Client: The site on my target, a DUF6626 family protein from Rhodobacterales, features a helical arginine that the starting minibinder both hydrogen-bonds to and leans against.

The target sequence is MLLMESIYKKLKAESLVENAEAFSQKWCNRSRSWYAVQKCSNSDLSVQAAVACLRRSQARLIISHLQRKRLGSAIDAEIETLRDVISCLEAHLRDKHCILSVVPVEVRKPKML

The starting binder is NQEQEEEQLSEEEQQELQARDLAEMILNYLREEGIVAAANPAYQQRFIDLLRENTEEGMERAYRMAERALNQ

The two are predicted to dock like this:
């Protein structure tokens, strides 16, 4: 399974993305058809798509941490999913593209540190 | 893959557009929570500036700025 497909399914399961077109445009900063084209050609995340997806995941994680004060443990599944997605993207960038980190510090607390 | 060598949109232009999208995502959440400041253009620009840095410090400041607004 392509990493982009694993990430898309995780995000969709948490209702963080509605469909593949939104994943392509809003999470990966690509054209609406990008995911379908990539899946059809068995091509995974490029550097640009992975970085875009990583940055959006980190921004959404900020929102989830802010929400946790009001929603309590109900948001914990979303937070864990976002942390998993971020970890996979960082590993992909490191292993496939030799990029060590886009954000050097892991978000472990509501205050990003 | 991006064979256009990023000349179609420079890396700076792509990063700027993304910074604005990410800022809007956070600002929209604050507006949904009733934070009047989130509609202020200067406040909005501050989030864009912080996210444009693409650094741990910028992300942390953006988080704290949003947190302060929610706690008021």
């Amino acid at each position: 399974m392509l990493l982009m497909e694993s990430i898309y399914k995780k995000l969709k399961a948490e209702s963080l993305v509605e469909n593949a077109e939104a994943f392509s445009q809003k999470w990966c900063n690509r054209s609406r058809s990008w995911y379908a084209v990539q899946k059809c050609s068995n091509s995974d995340l490029s550097v640009q798509a992975a970085v875009a997806c990583l940055r959006r995941s980190q921004a959404r994680l900020i929102i989830s941490h802010l929400q946790r004060k009001r929603l309590g443990s109900a948001i914990d599944a979303e937070i864990e999913t976002l942390r998993d997605v971020i970890s996979c993207l960082e590993a992909h960038l490191r292993d496939k593209h030799c990029i060590l980190s886009v954000v050097p510090v892991e978000v472990r607390k509501p205050k990003m540190l | 893959n991006q064979e256009q060598e990023e000349e179609q949109l420079s890396e700076e232009e792509q990063q700027e557009l993304q910074a604005r999208d990410l800022a809007e995502m956070i600002l929209n959440y604050l507006r949904e929570e009733g934070i009047v400041a989130a509609a202020n253009p200067a406040y909005q620009q501050r989030f864009i500036d912080l996210l444009r840095e693409n650094t741990e410090e910028g992300m942390e400041r953006a988080y704290r700025m949003a947190e302060r607004a929610l706690n008021q």

Consultant: That is target Arg55. Further along its helix come the nonpolar Ala59, Ile62, Ile63 and Leu66, then the positively charged Lys69 and Arg70. Every structure and outcome here is computed, with effects judged at the predicted interface rather than measured. Each trial makes swaps in the template, meaning the best binder so far.

Client: What happens with p.Gln15Ile and p.Tyr29His?

Consultant: Predicted affinity decreases sharply. Binder Gln15 only grazes target Arg55, while Tyr29 rests on target Ile63, Leu66 and Gln67. A smaller, more polar histidine may suit that patch poorly, but the variant has no reliable placement, and neither swap is isolated.

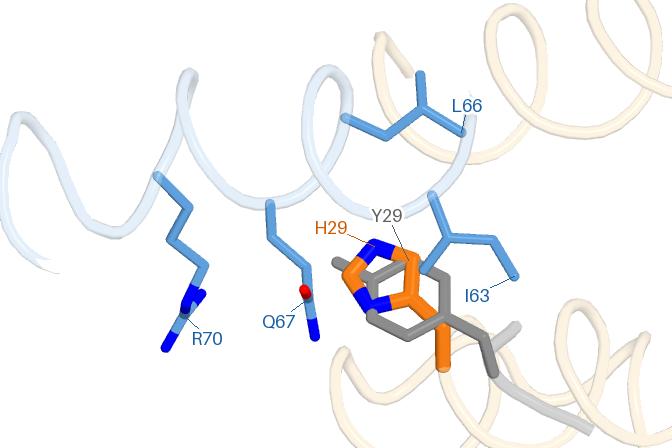
The swap p.Tyr29His by target Ile63, Leu66, Gln67 and Arg70, with the old side chain gray, the new orange and target residues blue. These views use one predicted model apiece and draw its polar contacts as dashes; the text counts only contacts that most of the models share.

Client: And p.Gln2Ile?

Consultant: It comes out level in the prediction, so the template stays. The binder shifts, but neither side chain at this helix 1 position keeps contact with the target.

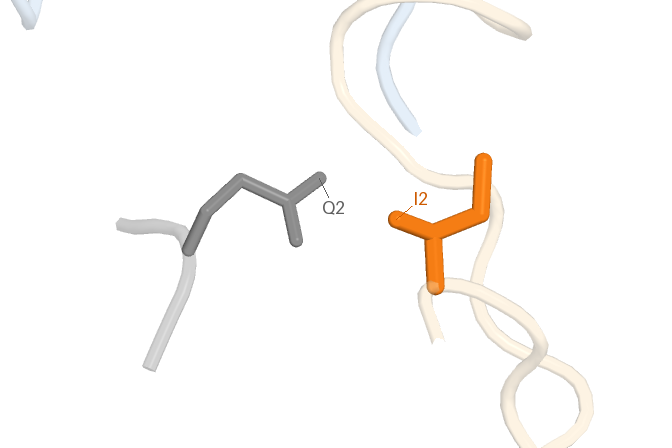
The swap p.Gln2Ile, old binder overlaid on the new pose, with no target residue close enough to draw.

Client: What about p.Tyr29Phe?

Consultant: It outperforms in silico and becomes the template. In binder helix 2, Phe29 meets the same target Ile63, Leu66 and Gln67. The contacts don't explain the gain, though this largely nonpolar patch may prefer a ring without a hydroxyl.

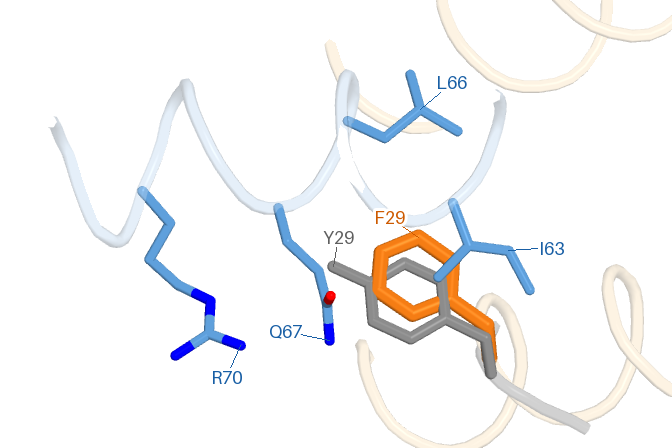
The swap p.Tyr29Phe beside target Ile63, Leu66, Gln67 and Arg70.

Client: How do p.Gln4Leu, p.Leu22Val and p.Phe29Val fare?

Consultant: The variant is predicted to bind far more weakly. It docks differently: binder residue 22 leaves target Arg55, Arg56 and Ala59 for Val107, and residue 29 keeps target Ile63 but trades Leu66 and Gln67 for Arg56. Position 4 makes no lasting contact either way. The short valines may fail to fill the original site.

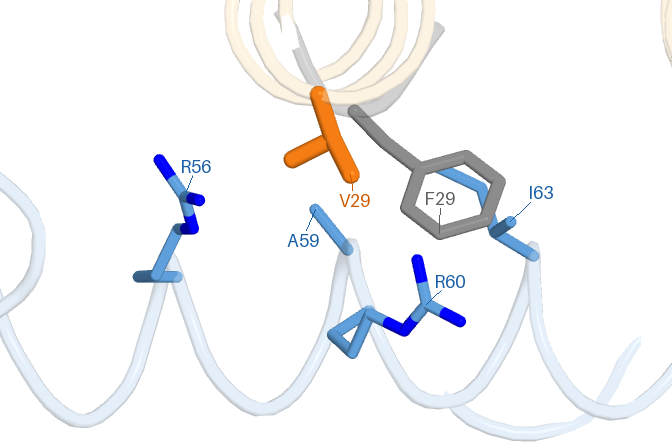
The swap p.Phe29Val near target Arg56 and Ile63, old binder overlaid on the new pose.

Client: And p.Leu22Gln with p.Met59Ala?

Consultant: They come out far behind in the prediction, with no trustworthy pose. In the template, binder Leu22 and Met59 both lie against target Arg55, with Met59 also reaching Gln58. Losing nonpolar bulk there is a plausible cause, though this trial cannot apportion it.

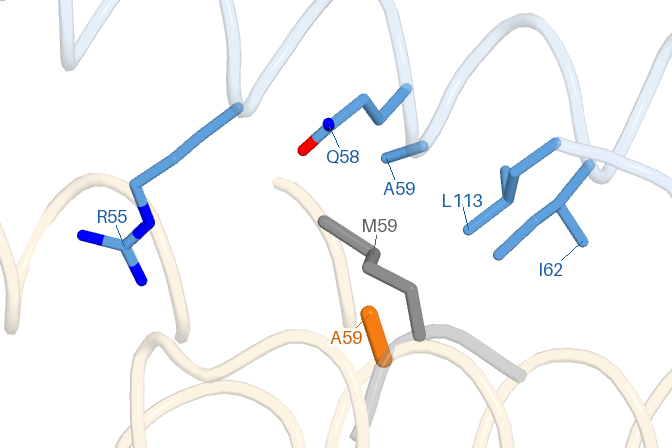
The swap p.Met59Ala near target Arg55 and Gln58, variant overlaid on the earlier pose.

Client: What does p.Ala66Ile do?

Consultant: Predicted affinity decreases greatly. In helix 4, binder Ala66 skims target Leu66, and isoleucine adds only a faint touch on Ile62. The binder shifts, and its Gln18, Leu22 and Met59 lose packing against target Ala52, Ala59 and Gln58, respectively. The branched side chain probably lacks room.

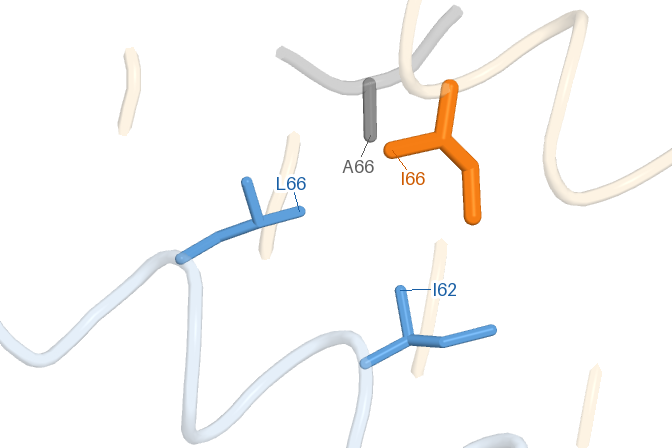
The swap p.Ala66Ile beside target Ile62 and Leu66.

Client: What of p.Ile26Met, p.Leu51Gly and p.Glu60Phe?

Consultant: The set underperforms badly in silico, and its placement is uncertain. In the template, binder Ile26 nestles against target Ile62 and Ile63, Leu51 forms a backbone hydrogen bond with target Arg55, and Glu60 brushes target Lys111. Glycine might loosen binder helix 3, but any of these swaps could contribute.

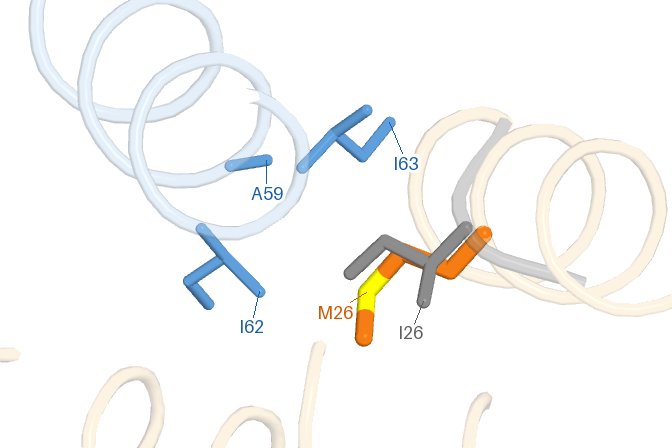
The swap p.Ile26Met near target Ile62 and Ile63, variant overlaid on the earlier pose.

Client: And p.Met59Ser alone?

Consultant: It is predicted to bind more weakly. Methionine in binder helix 4 lies along target Arg55 and Gln58, whereas serine just grazes Ile62. The pose shifts, and binder Glu67 comes off target Leu66. A short polar group apparently cannot replace methionine's long nonpolar reach.

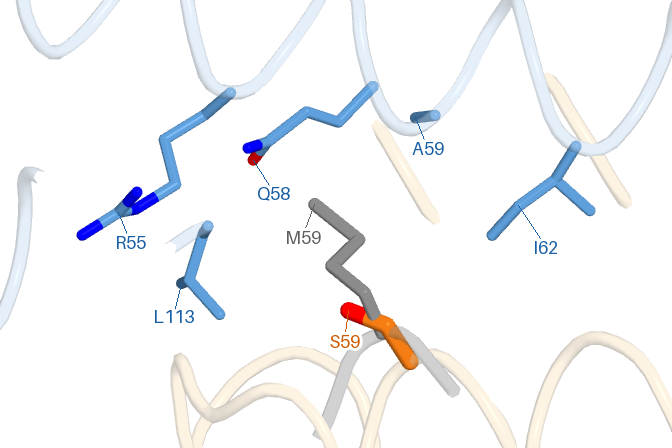
The swap p.Met59Ser beside target Arg55, Gln58 and Ile62.

Client: How about p.Leu22Asn, p.Met59His and p.Tyr63Trp?

Consultant: Predicted affinity decreases steeply. In a different docking, binder residues 22 and 59 abandon the region around target Arg55 for Val105 and Arg108, respectively. Binder Trp63 retains target Ile62 and Leu66 but exchanges Met112 for Val107 and Lys109. Added polarity, added bulk or both may displace the binder.

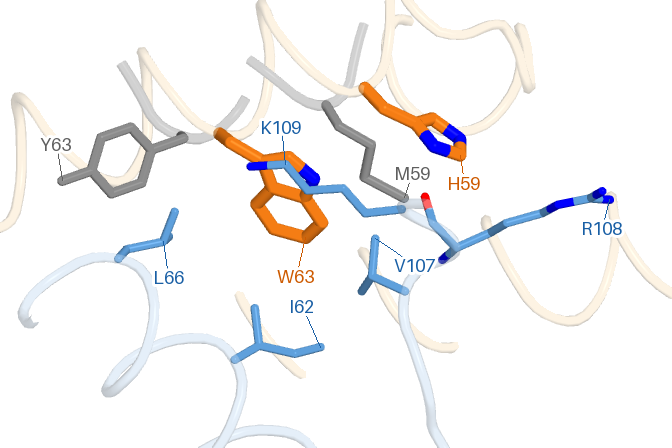
The swaps p.Tyr63Trp and p.Met59His near target Ile62, Leu66 and Arg108, old binder overlaid on the new pose.

Client: And p.Leu51Phe, p.Thr55Gly and p.Tyr63Ser?

Consultant: They come out ahead in the prediction, and all enter the template. Binder Phe51 keeps the backbone bond to target Arg55 and newly reaches Ala59. In the binder's loop, Gly55 gains a light touch on that arginine, while Asn54 stops resting on it. Binder Ser63 keeps target Ile62 but gives up Leu66 and Met112. The new ring may improve the fit, but no swap can be credited individually.

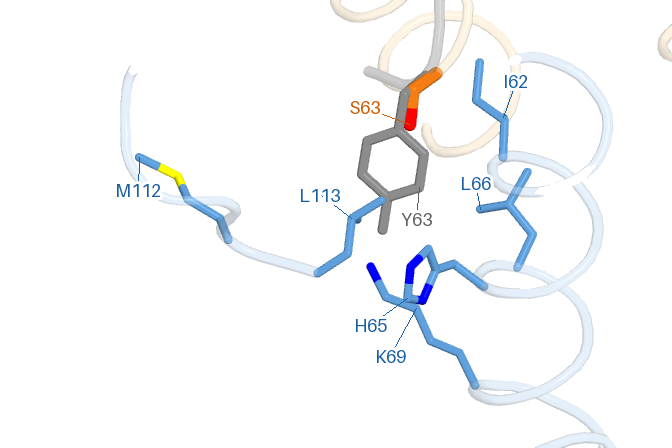
The swap p.Tyr63Ser near target Ile62, Leu66 and Met112.

Client: What follows from p.Glu6Phe and p.Leu70Tyr?

Consultant: The pair is predicted to bind more tightly and is carried forward. Binder Glu6 hardly reaches target Arg30, whereas Phe6 settles against loop residues Asn29 and Arg30. Binder Tyr70 keeps target Leu66 and adds Arg70, although binder Gln18 loses its packing with target Arg55. Aromatic rings often lie well along arginines, so either swap could help.

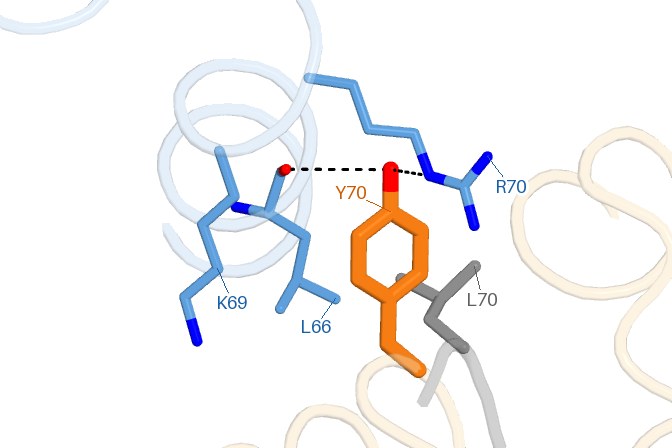
The swap p.Leu70Tyr beside target Leu66, Lys69 and Arg70.

Client: And p.Glu11Asp, p.Asp21Glu and p.Leu30Ala?

Consultant: They underperform heavily in silico, leaving no dependable pose. In the template, binder Asp21 forms salt bridges with target Lys26 and Arg56, Glu11 skims target Gln48, and Leu30 has no stable target contact. Both acid swaps preserve charge, so altered reach, or weaker support within the binder from alanine, might be responsible.

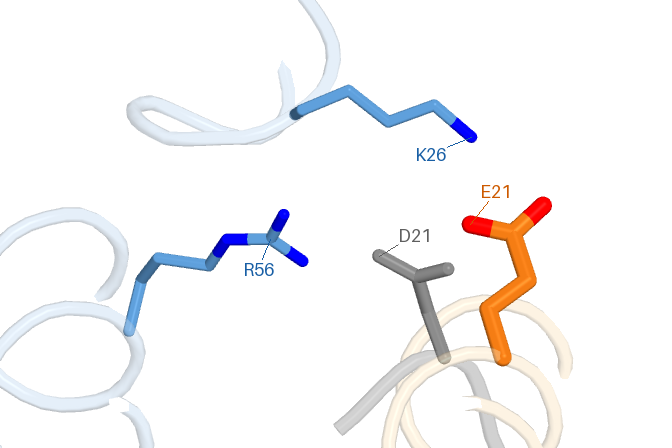
The swap p.Asp21Glu near target Lys26 and Arg56, variant overlaid on the earlier pose.

Client: What about p.Leu22Gln by itself?

Consultant: Predicted affinity is essentially unchanged, and the template keeps leucine, which rests on target Arg55 and Arg56. Glutamine lies against target Arg55 and Ala59, hydrogen-bonding to the arginine's side chain and backbone. As the pose shifts, binder Gln18 regains packing with that arginine, but bonds from binder Gln14, Gln18 and Asp21 to target Asn29, Ala52 and Lys26, respectively, disappear. Gains and losses seem to cancel.

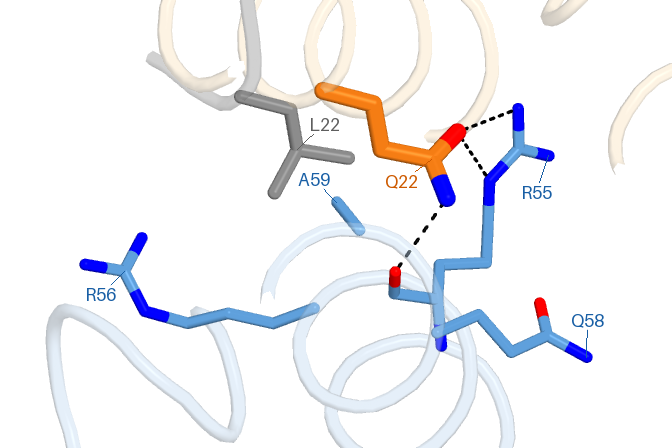
The swap p.Leu22Gln beside target Arg55, Arg56 and Ala59.

Client: And p.Phe6Val, p.Glu33Lys and p.Tyr70Phe?

Consultant: This variant falls far behind in the prediction and finds no convincing placement. It removes the ring against target Asn29 and Arg30, reverses the charge of the binder glutamate paired with target Arg70, and takes the hydroxyl from the ring on target Leu66 and Arg70. Charge repulsion is a likely contributor, but is not tested alone.

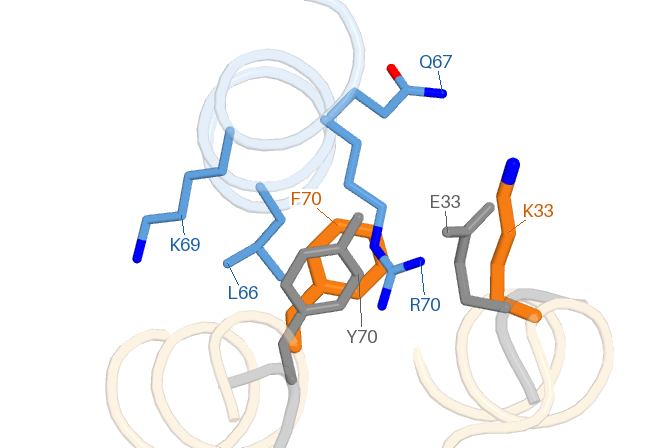
The swaps p.Tyr70Phe and p.Glu33Lys near target Leu66 and Arg70, variant overlaid on the earlier pose.

Client: How do p.Glu7Leu, p.Phe51Trp and p.Met59Ser do?

Consultant: Much weaker binding is predicted. The binder docks elsewhere: its residue 7 moves from target Ser31 to Val47, and residue 51 from target Arg55 and Ala59 to Ile62. Binder residue 59 leaves the target helix and only brushes Pro104 and Glu106. That serine already hurt an earlier template, and the other swaps may compound it.

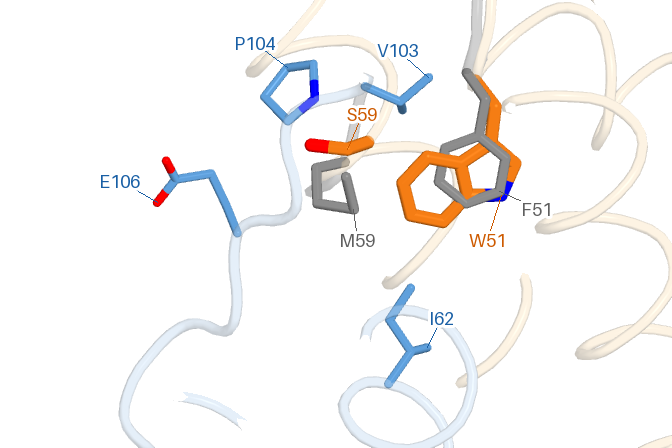
The swaps p.Met59Ser and p.Phe51Trp near target Ile62, Pro104 and Glu106, old binder overlaid on the new pose.

Client: And p.Gln15Glu with p.Leu22Gln?

Consultant: Predicted affinity decreases drastically, and the pose is unresolved. In the template, binder Gln15 just touches target Asn29, and Leu22 meets target Arg55 and Arg56. Since p.Leu22Gln alone is neutral, the glutamate or the combination seems responsible, though such a faint contact doesn't explain why.

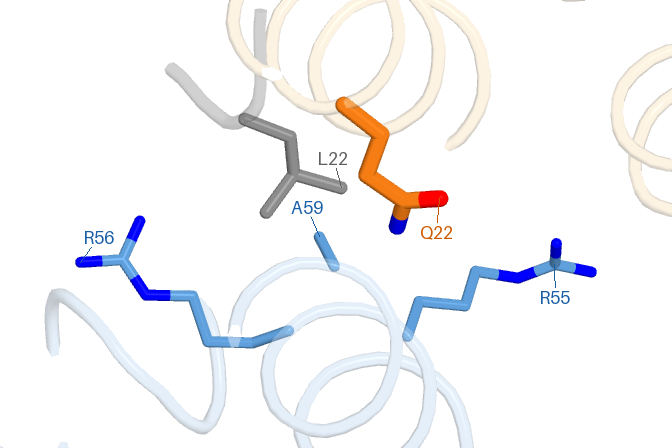
The swap p.Leu22Gln beside target Arg55, Arg56 and Ala59.

Client: What about p.Glu53Arg, p.Glu67Pro and p.Tyr70Lys?

Consultant: They come out far behind in the prediction, without a credible docking. In the template, binder Glu53 grazes target Arg55, Glu67 rests on target Leu66 and pairs with Lys69, and Tyr70 covers target Leu66 and Arg70. New positive charges may repel this basic surface, and proline may distort helix 4.

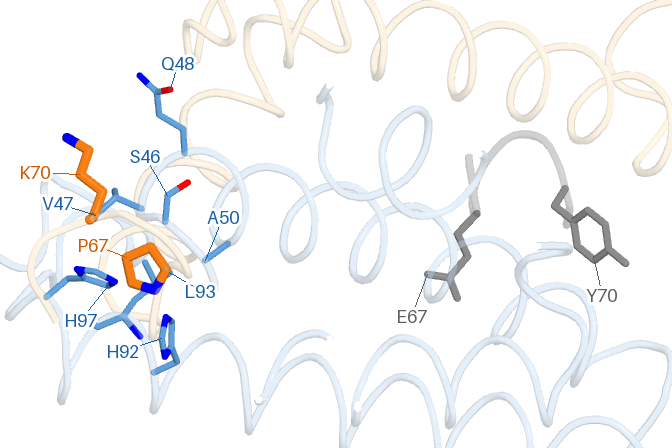
The swaps p.Glu67Pro and p.Tyr70Lys with target Val47, Gln48 and His92, variant overlaid on the earlier pose.

Client: Which design is best overall?

Consultant: The template carrying p.Glu6Phe, p.Tyr29Phe, p.Leu51Phe, p.Thr55Gly, p.Tyr63Ser and p.Leu70Tyr. It far outperforms the start in silico, with a confidently modelled interface.

Its sequence is NQEQEFEQLSEEEQQELQARDLAEMILNFLREEGIVAAANPAYQQRFIDLFRENGEEGMERASRMAERAYNQ

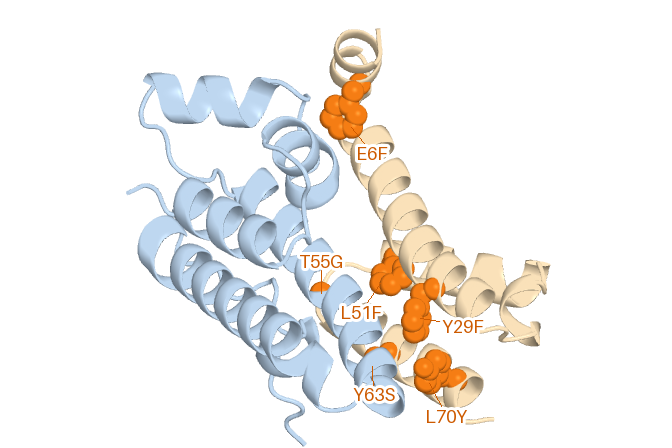
The final complex, target pale blue and binder pale orange, with side chains that differ from the start as orange spheres.

Client: So what does this target want?

Consultant: The predictions favor a nonpolar center, with binder Met25, Ile26, Phe29, Phe51 and Met59 covering the target helix from Arg55 to Gln67. Single swaps support phenylalanine over tyrosine at binder position 29, methionine over serine at 59, and a small residue at 66. Position 22 accepts leucine or, in the final template, glutamine.

Around that center, the favored design places acids opposite positive charges: binder Asp21 with target Lys26 and Arg56, Glu33 with Arg70, and Glu67 with Lys69. Binder rings at 6 and 70 lie along target Arg30 and Arg70, though their benefit is seen only jointly.

The predictions argue against crowding binder position 66 or trimming Met59. Less certainly, because those swaps come in groups, they discourage shrinking Phe29, putting proline in helix 4, and facing the target's arginines with positive charges.